Researcher: The target is an acyl carrier protein from Actinomycetes, and the site mixes exposed methionine, valine and leucine side chains with serines, glutamates and a lysine. How can an antibody Fv cover the greasy parts while satisfying their polar neighbours?

The target sequence: MNDSISARVRAIVGRLAKVDREIGGDDRLIEDLGLSSMALVELSVALESEFDLQPVGGDEAPADLATVADLEKLIAAAQSSATPAI

The starting Fv: VH: EVQLVESGGDLVKPGGSLKLSCAASGFTIGGQVMSWVRQTPDKRLEWVATIDDNGSETYYPDTVKGRFTISRDNAKNTLYLQMSSLKSEDTAMYYCTRREPLGDGYLPFFAYWGQGTSVTVSS VL: NIMMTQSPSSLAVSAGEKVTMNCKSSQSLLTKLLRKEIFAWYQQKPGQSPKLLIYWATTRSSGVPDRFTGSGSGTDFTLTISSVQTEDLAVYYCHQALHEDTLTFGGGTKLEIK

Modelled complex:
């Protein structure tokens, strides 16, 4: 896993979840970090801006992203295939 | 089963204050993102306040920021909207809404609405 | 701030006809990580509170008949009623919830039944 990606993801997650501790990859976004659906949308927007992510096909439920590590894996995959937007 | 019942709407003069209540039943308010949405006489819908699931964060549009305060009392299972410095453009039906989800998981939409309480600000 | 523009502002049709109404947002409502449109349709019948009709742009809320179809993505969204019934008389509102401090609704489309 790219350590730069992990550090940047966890900084954003930590600001939105407002926890007093270090964020681990095994932390569950809802159950461990307490993110509401409102906060999950904000997190997605913040991460898309941070990493300049491209649109992808298909619909997935928010529950498919259970942990911080799941986010990191998705972002790493998107970065390896991404073309910069206009 | 989920019910939201608003009360406290009244006729007030500009500059006045009013506190709206929303009694919740069928769920515990103290784990939910709750909001107030108003409908003006021309039938437009405007969001006016949100309180997060533990009460630590509140959000308002600029049109009411500094004049309106959303709060809740978890022991009474009741949401509040304290309105001050009321203006004629605050005239509306005020709805209490639950921001959180339909049964498919967490959703960021207004899933449950009360029947509304009417506020008229007129000189 | 995200502006939501609905068209038409009103329309009148006969029962059984197909109806299409549109909503355009001033910026994309797609979250790329969630792969969801943070967009919903609400129905408000006369004398009633608004009711969540369609969420994620395309998913019908519980109890919503199959004749209601949401479609579109990004900035352009459509609500279609395939065969209008008399009980569908309502104002229909689009809504975006992409940013918590700028939640906005469209101005509404009033549907009348001749």

Modeller: Every structure and binding outcome here is computed, not measured. Binder residues carry HC or LC for heavy or light chain, and unprefixed residues are the target's. Numbering runs sequentially along each chain, without an antibody scheme.

Researcher: What comes of LC T to R at position 31 with LC R to L at position 35?

Modeller: Both lie in CDR-L1. LC T31 grazes V41, S44, V45 and E48, and LC R35 forms a salt bridge with E60. Predicted binding is weaker than for the start, which stays. No reliable pose emerges, so crowding by arginine and loss of the bridge are only possible explanations.

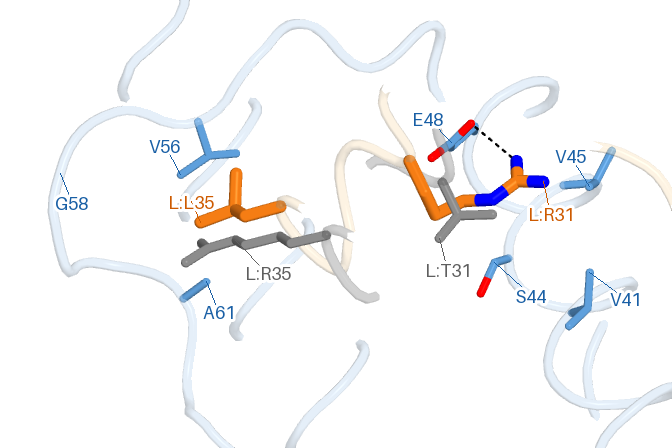
LC T to R at position 31 and R to L at position 35 near V41, S44, E48 and A61, with old side chains gray, new ones orange and target residues blue. In every panel, a dashed line is a polar contact in that particular model; the text follows the consensus of the predictions, so the two can differ.

Researcher: And HC L to T at position 107 with LC T to K at position 31?

Modeller: HC L107, in CDR-H3, brushes S37, while LC T31 sits lightly against the target helix. Predicted binding is much weaker, and the pose is uncertain. Long cationic side chains may fit poorly at LC position 31, though neither design isolates that mutation.

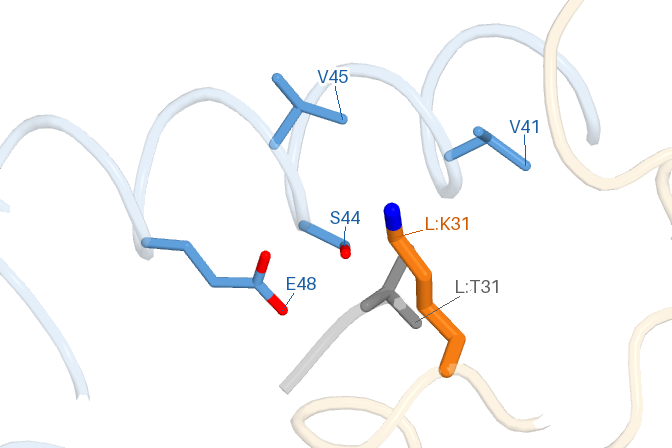
LC T to K at position 31, beside V41, S44, V45 and E48.

Researcher: What about LC L to Y at position 30 and L to I at position 33?

Modeller: In CDR-L1, LC L30 hardly reaches E48. LC L33 rests against S44, L47, E48 and L53, with a backbone hydrogen bond to E48. Predicted binding is stronger, making this the best design so far. LC I33 keeps those contacts and adds L74, while LC Y30 has no lasting target contact. Isoleucine's shape may suit this leucine-rich patch, but either mutation could contribute.

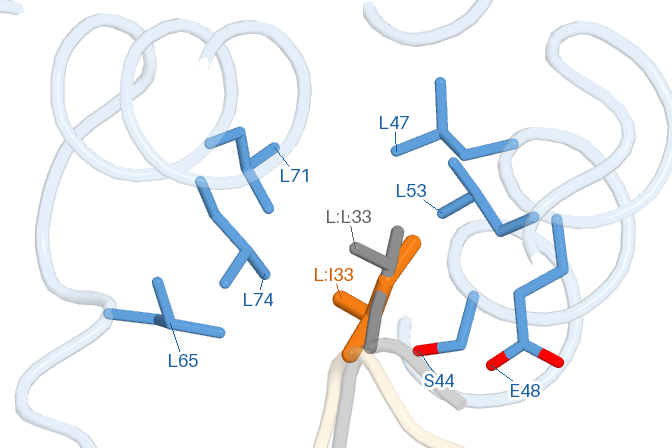
LC L to I at position 33, among S44, L47, E48, L53 and L74.

Researcher: From there, LC K to V at position 32 and R to K at position 35?

Modeller: LC K32 lies against E48, L53, Q54 and P55, hydrogen bonding to the L53 backbone and, through its own backbone, to E48. LC R35 now touches A61 and bonds to its backbone. The pair gives stronger predicted binding and is kept. LC V32 retains the E48 bond and packing with E48 and P55, and LC K35 meets P62. The contacts don't readily explain the gain.

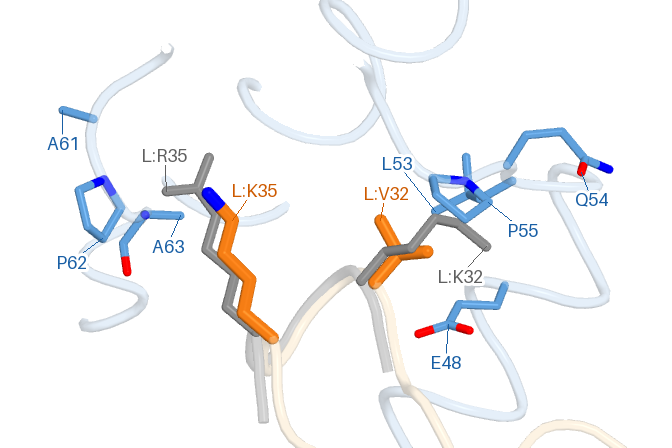
LC K to V at position 32 and R to K at position 35, with E48, P55, A61 and P62.

Researcher: How does HC N to D at position 54 fare with HC Y to V at position 106?

Modeller: HC N54, in CDR-H2, skims K18, and HC Y106, in CDR-H3, covers S37 and L40. Predicted binding is essentially unchanged, so neither mutation is kept. HC D54 gains a salt bridge to K18, and HC V106 keeps both of the tyrosine's partners. Perhaps the bridge only repays the cost of stripping water from its charges, or the mutations offset each other.

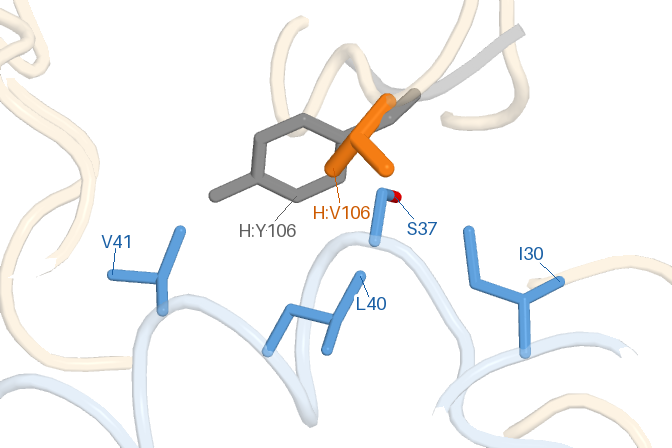
HC Y to V at position 106, near I30, S37, L40 and V41.

Researcher: Suppose we take HC Y to V at position 59 and LC L to P at position 98.

Modeller: HC Y59, in CDR-H2, presses on M38 and hydrogen bonds to E42. LC L98, in CDR-L3, contacts V45. Predicted binding becomes far weaker, with no trustworthy pose. Valine lacks tyrosine's reach and hydroxyl, and proline may distort its loop.

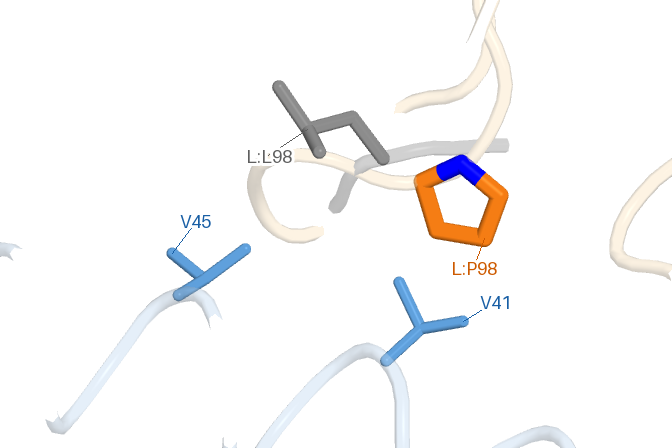
LC L to P at position 98, beside V41 and V45.

Researcher: And LC L to F at position 34 with H to L at position 99?

Modeller: LC L34, in CDR-L1, sits on V41 and S44, and LC H99, in CDR-L3, on V45. Against the best design so far, predicted binding is much weaker. LC F34 contacts L40 and V41, while LC L99 stays on V45. Some contacts appear elsewhere, but E48 loses a hydrogen bond from LC T31 and packing from LC I33. The bulky ring may displace CDR-L1.

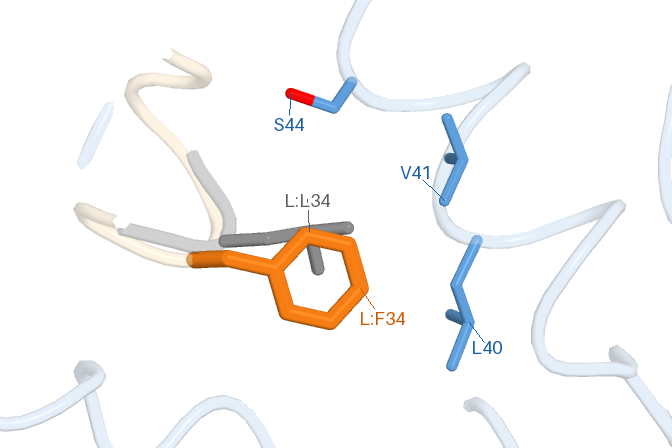
LC L to F at position 34, with L40, V41 and S44.

Researcher: What happens with HC N to I at position 54 and L to I at position 107?

Modeller: HC N54 only grazes K18, and the HC L107 backbone hydrogen bonds to S37. This design has stronger predicted binding, and both mutations carry forward. HC I54 packs against K18, plausibly along its hydrocarbon stem, and HC I107 keeps the backbone bond. Neighbouring HC Y106 gains I30, S36 and a hydrogen bond to the L35 backbone, although LC K35 leaves P62. CDR-H3 may be settling more closely onto the target.

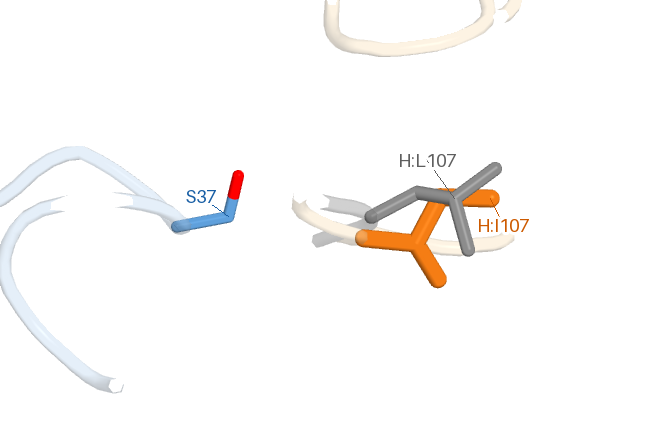
HC L to I at position 107, beside S37.

Researcher: Then HC G to N at position 55 with F to M at position 110?

Modeller: Neither HC G55 in CDR-H2 nor HC F110 in CDR-H3 steadily touches the target. Predicted binding is far weaker. HC N55 brushes K18 and G34, and HC M110 remains out of contact. M38 gains partners, but HC Y106 loses S36, L40 and its L35 bond. The original residues probably support loop shape, through glycine's flexibility or phenylalanine's internal packing.

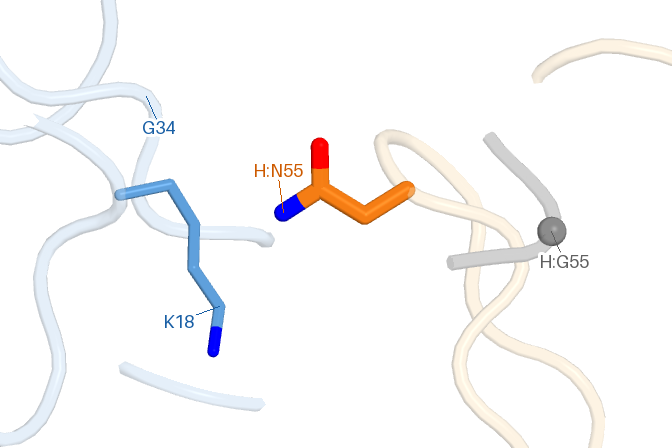
HC G to N at position 55 near K18 and G34, with the old binder laid onto the new pose.

Researcher: What of HC R to Y at position 99 and LC V to I at position 32?

Modeller: HC R99, in CDR-H3, scarcely meets M38, and LC V32 contacts E48 and P55. Predicted binding comes out stronger, so this becomes the best design so far. HC Y99 lies against M38, and LC I32 adds L53 and Q54. Elsewhere, HC D53 reaches S36 and LC E100 reaches E42. An aromatic ring suits methionine and isoleucine reaches farther than valine, so both may help.

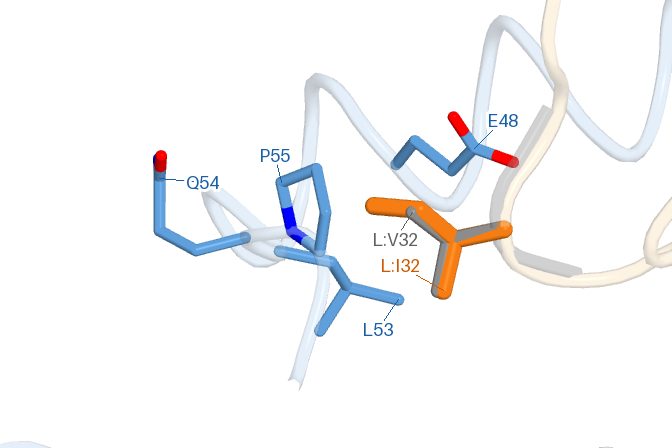
LC V to I at position 32, with E48, L53, Q54 and P55.

Researcher: And HC E to P at position 100 with LC I to N at position 33?

Modeller: HC E100, in CDR-H3, hydrogen bonds to both the side chain and backbone of S37. LC I33 occupies the patch around L47 and L53. The result is much weaker predicted binding, without a dependable pose. Proline cannot reproduce the carboxylate's bonds, and asparagine would put an amide among leucines, so either could be responsible.

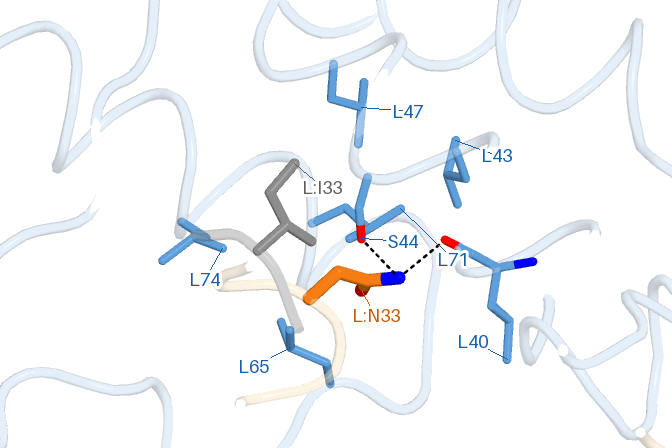
LC I to N at position 33, with S44, L47, L65, L71 and L74.

Researcher: How about HC V to N at position 33 and Y to D at position 99?

Modeller: HC V33, in CDR-H1, and HC Y99 both lean on M38. Predicted binding is weaker. HC N33 hydrogen bonds to S36, HC D99 just brushes S37, and HC Y59 also lets go of M38. New contacts, including a salt bridge from HC D53 to K18, apparently cannot replace the methionine's nonpolar enclosure.

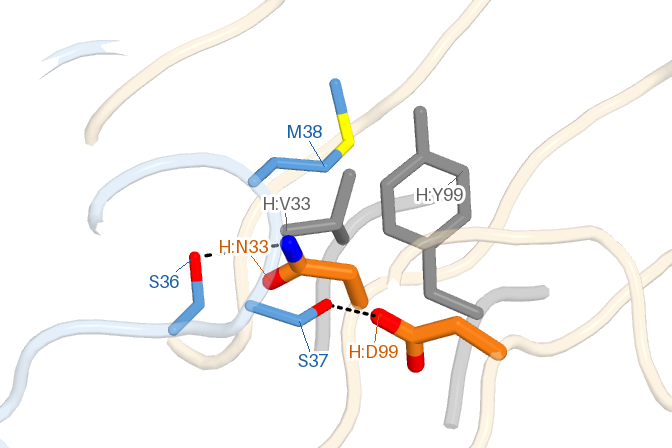
HC V to N at position 33 and Y to D at position 99, near S36, S37 and M38.

Researcher: What follows from HC E to V at position 57 and Y to H at position 106?

Modeller: HC E57, in CDR-H2, rests on K18. HC Y106 touches I30, S36, S37 and L40 and bonds to the L35 backbone. Predicted binding stays about level, and the best design so far stands. HC V57 only skims K18, while HC H106 preserves everything except the L40 contact, suggesting that another polar ring can serve.

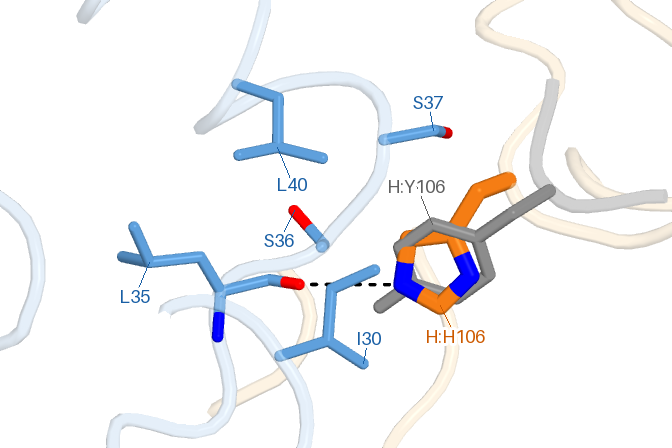
HC Y to H at position 106, among I30, L35, S36, S37 and L40.

Researcher: And HC Y to T at position 99 with LC L to A at position 34?

Modeller: HC Y99 covers M38, and LC L34 covers V41 and S44. Far weaker binding is predicted, and the pose is unresolved. Both side chains shrink, probably leaving nonpolar target surface uncovered.

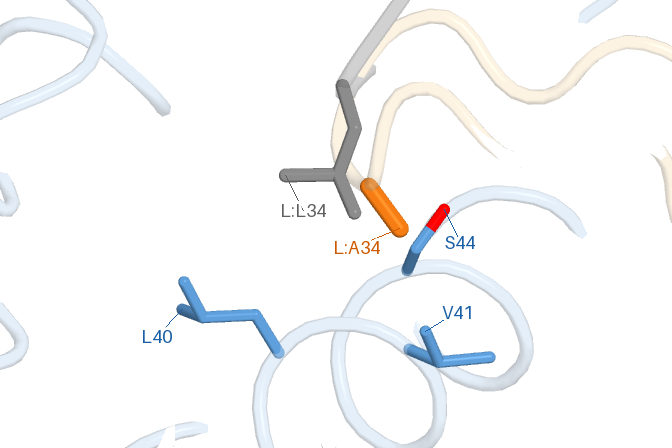
LC L to A at position 34, near L40, V41 and S44.

Researcher: What about LC I to E at position 32 and I to A at position 38?

Modeller: LC I32 spans E48, L53, Q54 and P55, and LC I38, also in CDR-L1, meets V41. Predicted binding is much weaker, with no reliable placement. Glutamate may repel E48, and alanine may fall short of V41.

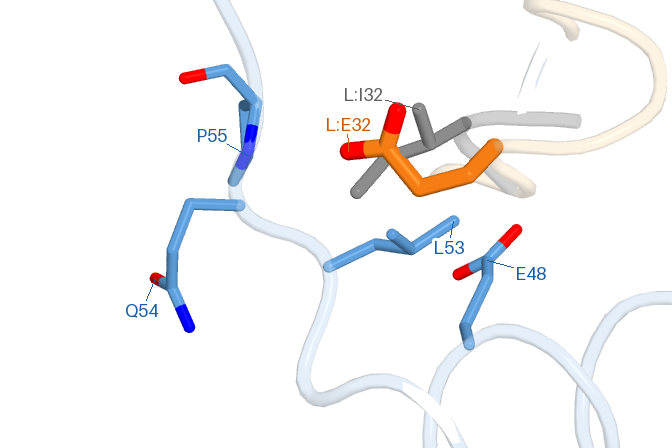
LC I to E at position 32 near E48, L53, Q54 and P55, with the variant laid onto the earlier design's pose.

Researcher: Which design is best overall?

Modeller: The one carrying HC I54, Y99 and I107 with LC Y30, I32, I33 and K35. Its predicted binding is far stronger than the start's, and its interface is modelled with confidence.

Its sequence: VH: EVQLVESGGDLVKPGGSLKLSCAASGFTIGGQVMSWVRQTPDKRLEWVATIDDIGSETYYPDTVKGRFTISRDNAKNTLYLQMSSLKSEDTAMYYCTRYEPLGDGYIPFFAYWGQGTSVTVSS VL: NIMMTQSPSSLAVSAGEKVTMNCKSSQSLYTIILKKEIFAWYQQKPGQSPKLLIYWATTRSSGVPDRFTGSGSGTDFTLTISSVQTEDLAVYYCHQALHEDTLTFGGGTKLEIK

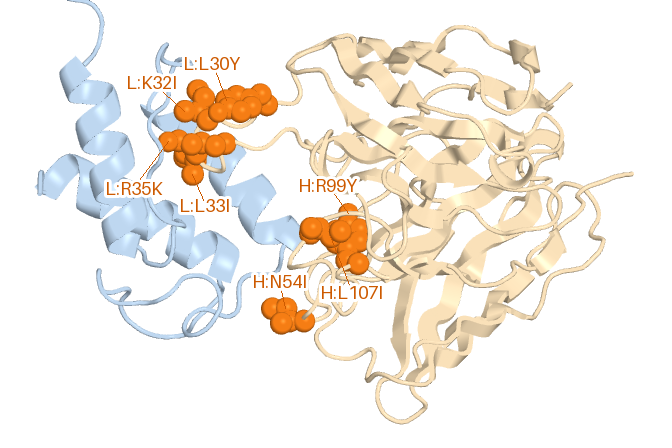
The whole final complex, with the target pale blue, the binder pale orange and side chains that differ from the start as orange spheres.

Researcher: So what does this target want from a binder?

Modeller: Mutations come in pairs here, so single-position preferences are inferences. The predictions favor an aliphatic CDR-L1 face: isoleucines at LC positions 32 and 33 around E48 and L53, with backbone bonds to E48, and LC L34 and LC I38 over V41. LC L98 and LC H99 cover V45.

They also favor enclosing M38 with HC V33, HC Y59 and HC Y99, while HC E100 and the HC I107 backbone hydrogen bond to S37. Isoleucine at HC position 54 suits K18, where an added salt bridge brings no evident gain. HC position 106 appears tolerant.

The predictions argue against long cations at LC position 31, an acid beside E48, polar replacements facing M38 or the leucine patch, and a much larger or smaller residue at LC position 34. They also discourage prolines at HC position 100 or LC position 98, and replacing HC G55 and HC F110, which may shape the loops without touching the target.